# Substitutions at a nanobody interface with a Desulfobacterales thioredoxin

The surface around the cysteine pair of thiol reductase thioredoxin from Desulfobacterales poses a mixed chemical problem. Exposed hydrophobic side chains lie beside loops with accessible backbone groups, and charged residues border them. A binder has to cover the nonpolar surface while replacing the hydrogen bonds that buried polar groups would otherwise make with water.

The target sequence was: MGFDSLPVKGKVTLIDLGSNSCIPCKMMAPILEKIKERYQGKAEVIVIDIYKYRDQAQRFKIRAIPTQIFFNEKGDEVFRHLGFMSEKDIVSKMRELGVN

The starting binder, a 126-residue nanobody, was: QVQLVESGGGLVQAGGSLRLSCAASGNLSNFNSMGWYRQTPGSQRELVATIFSEGGNYAGNTNYVDSVKGRFTISGDNAKNTVYLQMSSLKPEDTAVYYCNLYKHYLVDTKPPSYWGQGTQVTVSS

In silico complex, binder last:
Amino acid sequence: MGFDSLPVKGKVTLIDLGSNSCIPCKMMAPILEKIKERYQGKAEVIVIDIYKYRDQAQRFKIRAIPTQIFFNEKGDEVFRHLGFMSEKDIVSKMRELGVN
Amino acid sequence: QVQLVESGGGLVQAGGSLRLSCAASGNLSNFNSMGWYRQTPGSQRELVATIFSEGGNYAGNTNYVDSVKGRFTISGDNAKNTVYLQMSSLKPEDTAVYYCNLYKHYLVDTKPPSYWGQGTQVTVSS
Repeated sequence: MGFDSLPVKGKVTLIDLGSNSCIPCKMMAPILEKIKERYQGKAEVIVIDIYKYRDQAQRFKIRAIPTQIFFNEKGDEVFRHLGFMSEKDIVSKMRELGVN
Repeated sequence: QVQLVESGGGLVQAGGSLRLSCAASGNLSNFNSMGWYRQTPGSQRELVATIFSEGGNYAGNTNYVDSVKGRFTISGDNAKNTVYLQMSSLKPEDTAVYYCNLYKHYLVDTKPPSYWGQGTQVTVSS
């Protein structure tokens, strides 16, 4: 699956950019699995390993990992968070963007 | 190389407070995150809180697990290259070995290293 189709128009998209060797990223893995399940069919939740897909770090202009980027249904970036993001904070941002 | 030295652990009654310190030395260049993790016997280390720095300059980008929000505060002292965890309203469930970690963010060809302290015991009695 190519990442060139992200963000997905018509849905809120959350992109988490990280790595499997990044300790805070590893702590987010179970959270992101819960988030994918919660928002299945309601929002796109995509995890990108920037050491496997190095062009994506440059494309999204990230400075550190993990980084979470939220896109509205029009495909506009509306919020960016640096570091570990808790489940409650992700759910709160999704609600702010109209995803329940 | 980076060295991390924790201090400030101990025995405290429930409802009490402790302040943990983590002094960092060595190559602190580039963008780093420092943080506190904790571990009980038989469990994996759990993230507690992190703070980001660039060249030892702590910018206040802090993150916490939900279980400690409102009770724990992570902060840094730029002059001392030291990160603190102020723990308040302590509960017996906070009993653990607390480890300081530094993760160097390096977005080029090699995966960045991380460094751990030796840990400091926090025991909260009921």

Residues are numbered sequentially along each chain, without an antibody numbering scheme. All structures and outcomes described here are predictions from a structural model, plausible but untested by experiment.

In the starting complex, the binder's framework residues Y37, L47 and W116 covered target I23, P24, M27 and F84. Binder N63 hydrogen-bonded to the target strand at H81 and L82, while binder D66 and K69 met target S86, K88 and D89. From CDR2, F52 lay against target L82 and G83, and E54 formed a salt bridge with target R63. CDR3 ran past target C22, Y51 and I65. Each variant was made from the best design so far, termed the baseline, and compared with it.

## V108S+D109V

Relative to the starting design, V108S+D109V strengthened the predicted interaction. In CDR3, V108 had made a backbone hydrogen bond to target R54, whereas serine found no stable partner. Position 109 exchanged a marginal contact with target R54 for one with Y51. These contacts did not explain the gain. Both substitutions were carried forward.

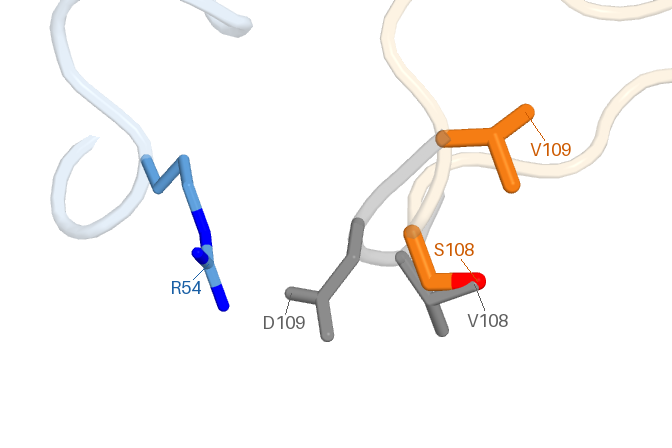
V108S+D109V near target R54, with old side chains in gray, new ones in orange and target residues in blue. Only one of the repeated predictions is pictured each time, with dashes for its possible hydrogen bonds; the discussion ignores those that don't recur across predictions.

## F31V+L107K+T110V

For F31V+L107K+T110V, predicted affinity was far lower than the baseline's, and the variant was discarded. Binder F31 in CDR1 had rested on target A64 and L82; in CDR3, L107 had lain against target R63 and the T110 backbone had bonded to target S21. The variant could not be placed reliably. Loss of an aromatic ring and a new positive charge near target R63 were both plausible causes.

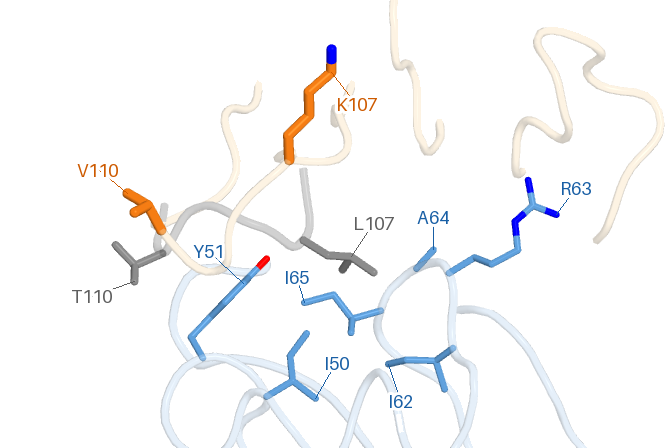
L107K and T110V laid onto the earlier design's pose, with target I50, Y51 and I62 to I65.

## F52H+S114V

F52H+S114V was a large predicted loss for binding and was not retained. Binder F52 had covered target L82 and G83, while S114 in CDR3 had only grazed target I23. No dependable binding mode emerged. The smaller, more polar histidine may have suited the nonpolar patch poorly, although its effect was not isolated.

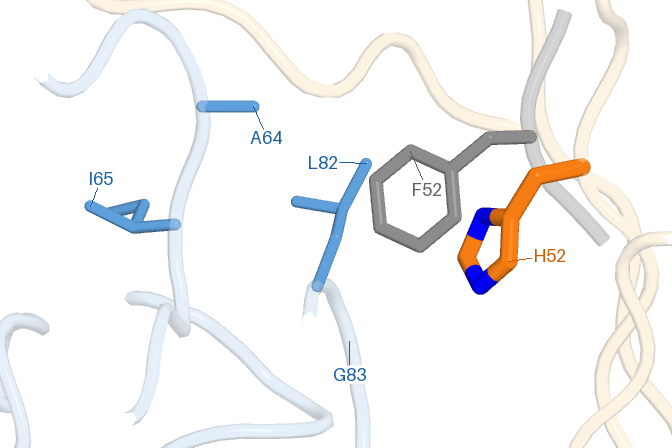
F52H beside target A64, I65, L82 and G83.

## F52S+E54Y+L107F

Introducing F52S+E54Y+L107F sharply decreased the computed affinity, so the baseline stood. The substitutions removed the ring over target L82, the carboxylate paired with target R63 and the leucine beside that arginine. The resulting complex was too uncertain to interpret, and any of these changes could have contributed.

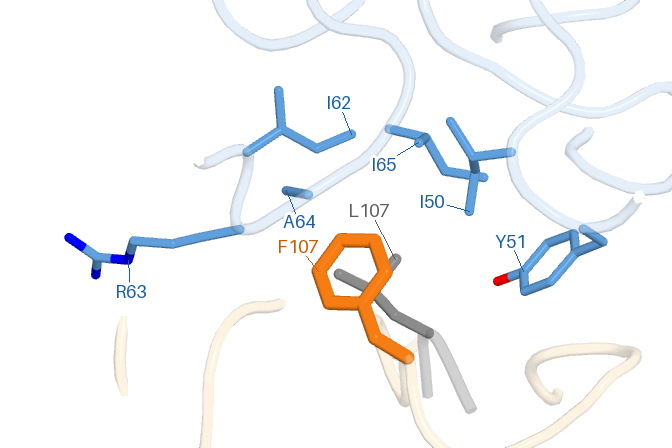
L107F among target I50, Y51 and I62 to I65.

## Y103L+Y106F

The binder with Y103L+Y106F was predicted to be a much weaker hit and was set aside. In CDR3, Y103 had leaned on target C22, and Y106 had only brushed target Y51. Both substitutions removed a hydroxyl, and the first also removed a ring. With the variant's position unresolved, poorer coverage of the cysteine remained only a conjecture.

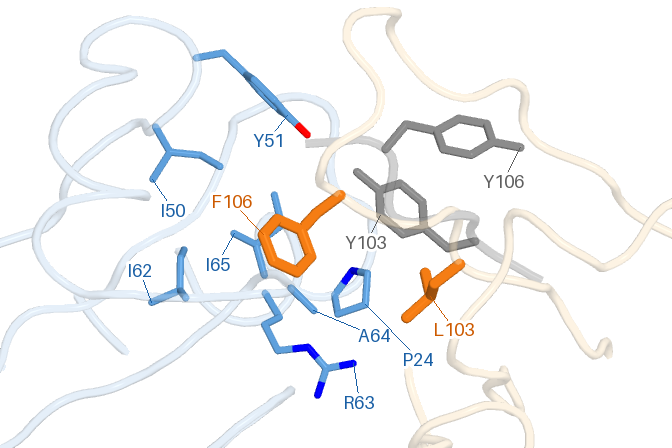
Y103L+Y106F laid onto the earlier design's pose, with target residues including P24, Y51 and I65.

## S33W+Y103E+S108I

In the model, S33W+Y103E+S108I appeared to bind more strongly, and it became the baseline. In CDR1, S33 had lacked a stable contact, but tryptophan reached target P24, L82 and G83 and hydrogen-bonded to the target I65 backbone. An indole suits such a site because it combines a broad nonpolar face with an NH donor.

Binder E103 kept the contact with target C22 and added packing and a hydrogen bond at target I23, plausibly by accepting from a free backbone NH at the start of the helix. Binder I108 restored the backbone bond to target R54. Elsewhere, binder L107 gained target A64 and binder T110 replaced P112 against target Y51, while binder L47 and F52 lost target P24 and G83, respectively. No substitution could be credited alone.

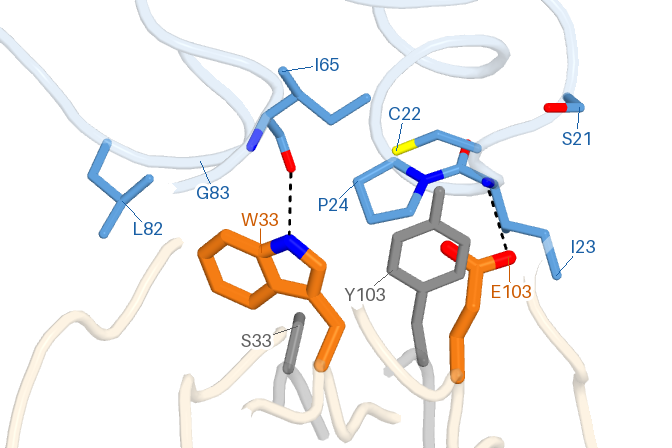
S33W and Y103E with target S21 to P24, I65, L82 and G83.

## L107P+V109E

Relative to the baseline, L107P+V109E made the modelled interaction neither stronger nor weaker, and the pair was not kept. Binder L107 had contacted target R63, A64 and I65, whereas proline only skimmed R63. Position 109 remained unengaged. Binder H105 gained target C22 but lost A64 and its bond to I65, and the bond from binder I108 to target R54 disappeared. This stretch of CDR3 apparently tolerated some rearrangement.

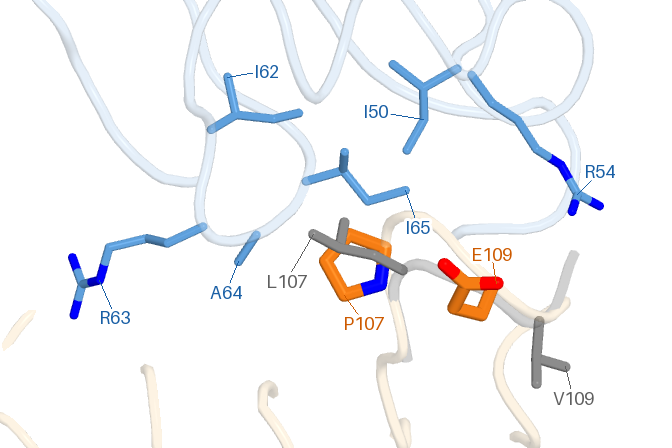
L107P+V109E near target I50, R54 and I62 to I65.

## G55S+P113L

For G55S+P113L, predicted affinity was higher, and both substitutions entered the baseline. Neither position 55 in CDR2 nor 113 in CDR3 held a lasting target contact before or after. However, binder T110 gained a backbone hydrogen bond to target Y51, binder K111 settled against that tyrosine, and binder P112 reached target S21. Binder N61 lost target L82, and binder H105 lost target A64 and its bond to I65. The benefit was probably indirect, since replacing glycine or proline changes the conformations open to a loop.

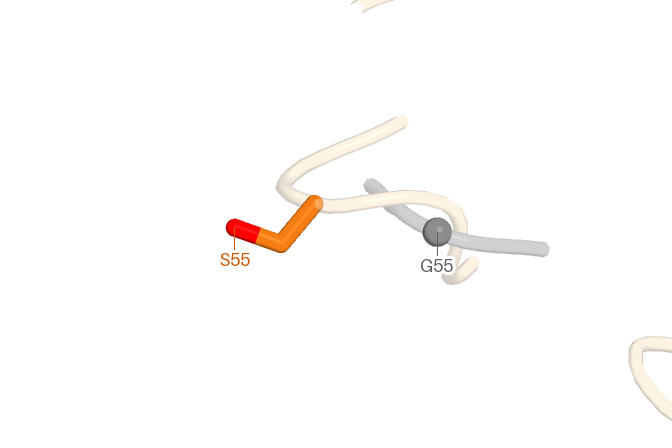
G55S, with no target residue close enough to be drawn.

## W33V+T110M

W33V+T110M was predicted to be binding-neutral and was not adopted. Valine gave up the tryptophan's contacts, apart from a slight touch on target P24. Binder F52 and V65 picked up target G83 and F84, respectively, perhaps compensating, although binder N63 lost G83. Binder M110 kept the backbone bond to target Y51, which needs no particular side chain. Tryptophan at 33 therefore seemed dispensable in this context.

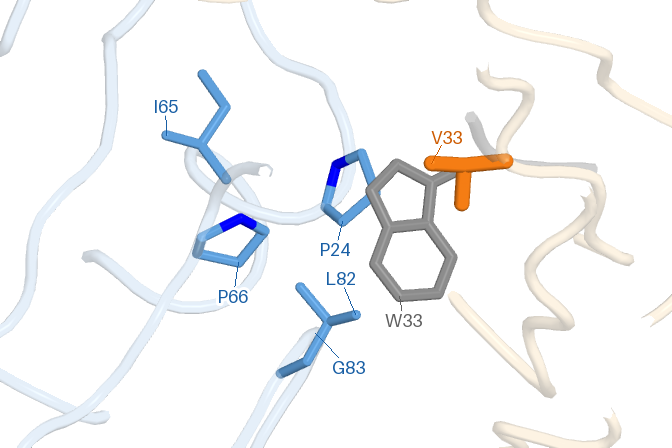
W33V facing target P24, I65, P66, L82 and G83.

## N32V+F52I+P112E

Introducing N32V+F52I+P112E decreased the predicted affinity, leaving the baseline in place. Binder F52 had spanned target R63, A64 and L82, but isoleucine reached only L82. Position 32, previously unengaged, just brushed target A64. Binder E112 preserved the proline's packing and added hydrogen bonds to target S19, S21 and Y51, while binder T110 and K111 lost their hold on Y51. The new bonds may not have repaid the lost packing and the cost of desolvating a carboxylate.

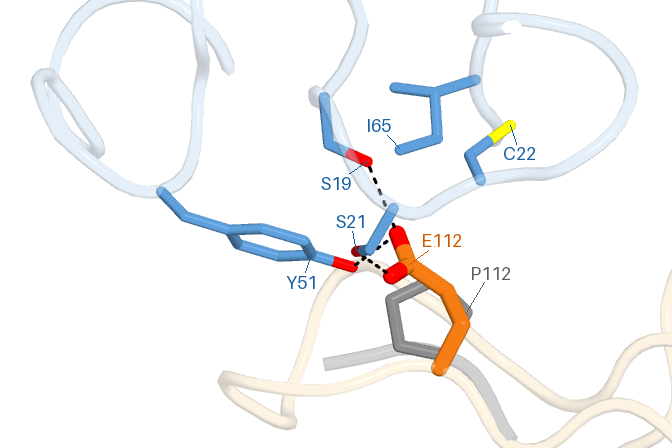
P112E with target S19, S21, C22, Y51 and I65.

## N101R+L107V+S114D

The binder with N101R+L107V+S114D was a far weaker predicted hit and was dropped. Binder L107 had contacted target I50 and bonded through its backbone to Y51. Binder N101 had no stable target partner, and S114 scarcely reached target I23. No reliable complex was obtained, so a shorter side chain at 107 could not be separated from the new CDR3 charges as a cause.

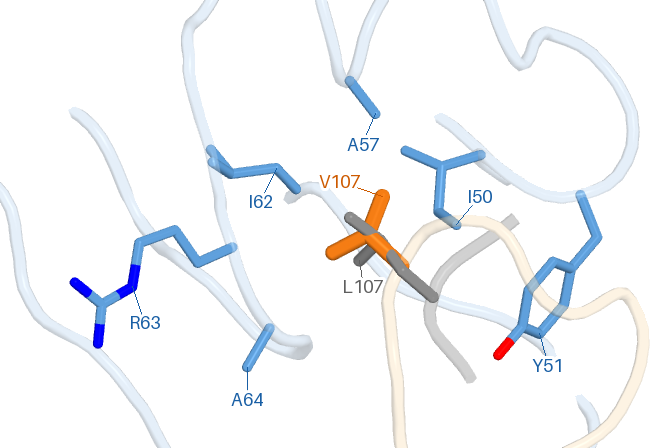
L107V near target I50, Y51, A57 and I62 to A64.

## E103A+L107F

The E103A+L107F variant appeared in the model to bind much less strongly and was rejected. Binder A103 lost the glutamate's contacts with target C22 and I23, including the hydrogen bond. Binder F107 kept the leucine's interactions and extended to target A57, I62, R63 and I65, while binder K111 lost target Y51. Wider hydrophobic contact thus did not rescue the variant. Truncation at 103 was a likely cause, although strain from the larger ring remained possible.

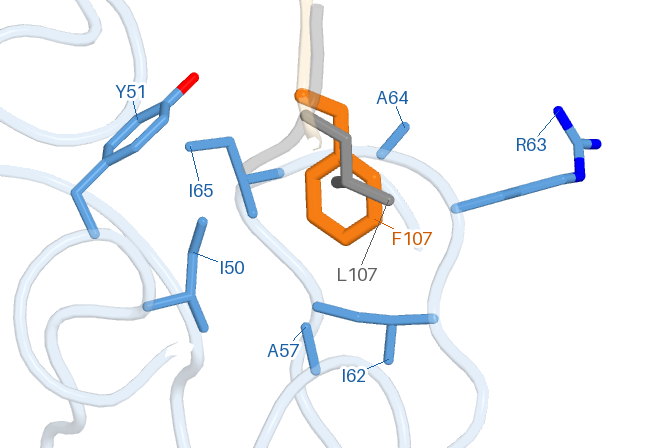
L107F surrounded by target I50, Y51, A57 and I62 to I65.

## W33K+L107G

Relative to the baseline, W33K+L107G greatly weakened the predicted interaction and was not carried forward. The variant's orientation was uncertain. Lysine would have brought a charge to where tryptophan had covered target P24, L82 and G83, and glycine removed the side chain that had met target I50. Either charge burial or a looser CDR3 could have accounted for the result.

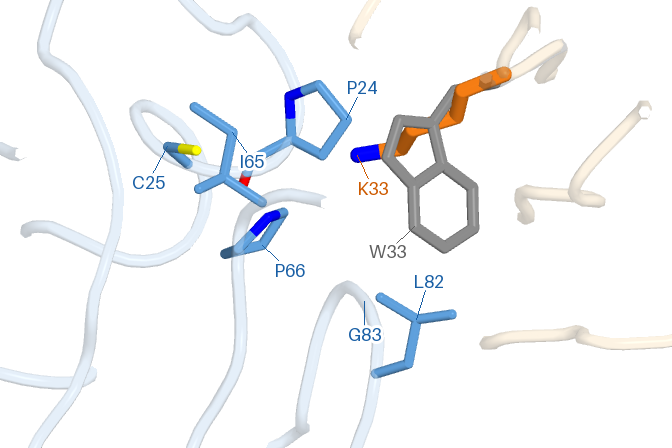
W33K laid onto the earlier design's pose, with target P24, C25, I65, P66, L82 and G83.

## Y106K+S114N

For Y106K+S114N, computed affinity was similar to that of the baseline, which was retained. Neither residue at binder position 106 engaged the target steadily. Binder N114 made fuller contact with target I23 than serine had, and binder I108 and V109 gained target I62 and R54, respectively. Losses may have offset this: binder E103 no longer lay against target I23, nor P112 against target C22 and Y51.

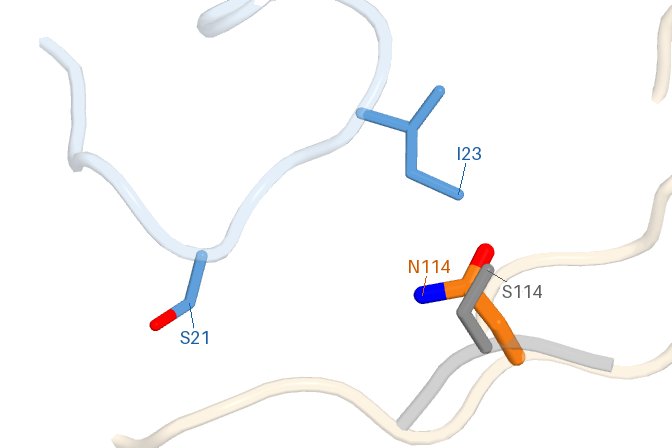
S114N beside target S21 and I23.

## W33F+E103V+K111F

W33F+E103V+K111F was a large loss for predicted binding and was discarded. Binder F33 retained only target G83 and lacked the indole's donor, V103 lost target C22 and I23, and F111 met target S21 and Y51 as lysine had. Binder N63 and P112 also lost some packing, although binder D66 no longer sat close to the like-charged target D89. Because valine had been tolerated at 33, position 103 was the more probable source of the loss.

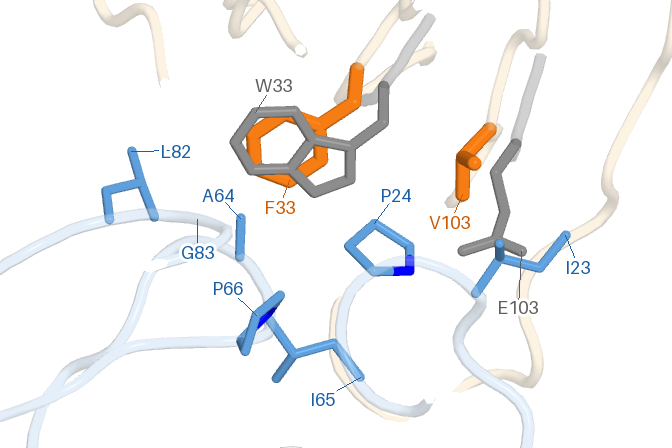
W33F and E103V with target I23, P24, A64 to P66, L82 and G83.

## E54Y+E103R

Introducing E54Y+E103R greatly decreased the expected affinity, and the baseline was unchanged. Binder E54 had paired with target R63, and binder E103 had bonded to the target I23 backbone. The new contacts could not be assigned with confidence, but tyrosine lacks the charge for that salt bridge, and an arginine side chain cannot replace glutamate as an acceptor. Either change may have been responsible.

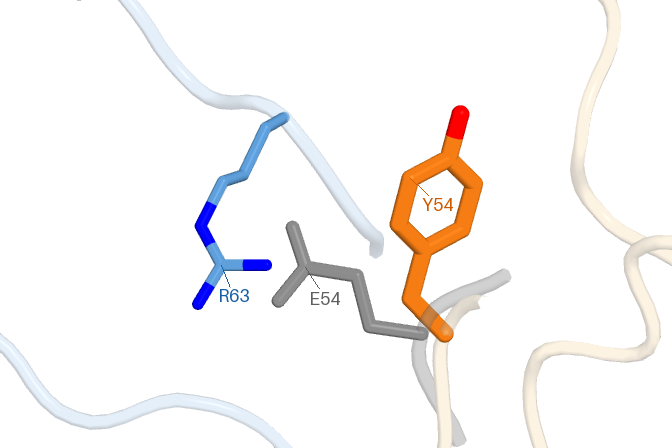
E54Y laid onto the earlier design's pose, beside target R63.

## The resulting design and the preferences of the site

The best design carried S33W+G55S+Y103E+V108I+D109V+P113L. It was predicted to bind far more strongly than the starting nanobody, with a confidently modelled interface.

Its sequence was: QVQLVESGGGLVQAGGSLRLSCAASGNLSNFNWMGWYRQTPGSQRELVATIFSESGNYAGNTNYVDSVKGRFTISGDNAKNTVYLQMSSLKPEDTAVYYCNLEKHYLIVTKPLSYWGQGTQVTVSS

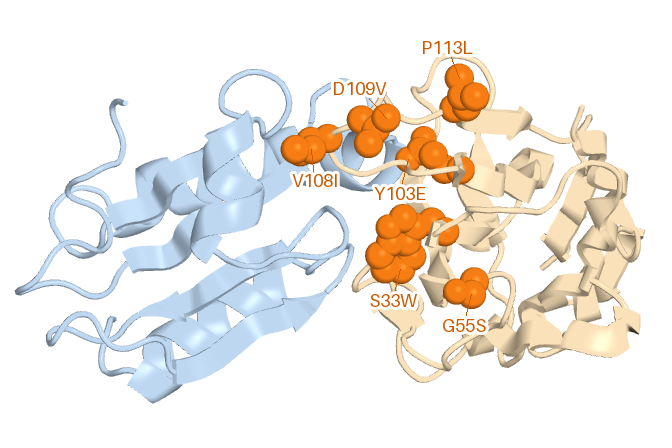
The whole final complex, with the target in pale blue, the binder in pale orange and side chains that differ from the start as orange spheres.

The predictions favored hydrophobic coverage combined with hydrogen bonds to the target backbone. At binder position 103 they favored glutamate, which covered target C22 and bonded to I23. Tyrosine was workable there, whereas every variant with leucine, alanine, valine or arginine fared far worse. They also favored phenylalanine at 52 over target L82 and glutamate at 54 opposite target R63. Tryptophan at 33 filled the space between target P24 and L82, though valine was tolerated. Leucine at 107 was the safest choice near target I50, with proline the only replacement in a variant that held level. All these preferences were inferred from combined substitutions.

The unvaried framework supplied the rest of the modelled interface: large hydrophobic side chains at 37, 47 and 116 against the target helix bearing I23 and M27, and polar ones at 63, 66 and 69 along target H81 to D89. The predictions favored preserving these contacts and exploring loop positions outside the interface, such as 55 and 113. They disfavored shrinking F52, removing either glutamate, placing lysine at 33 or 107, and adding new contacts at the expense of those made by positions 52 and 103.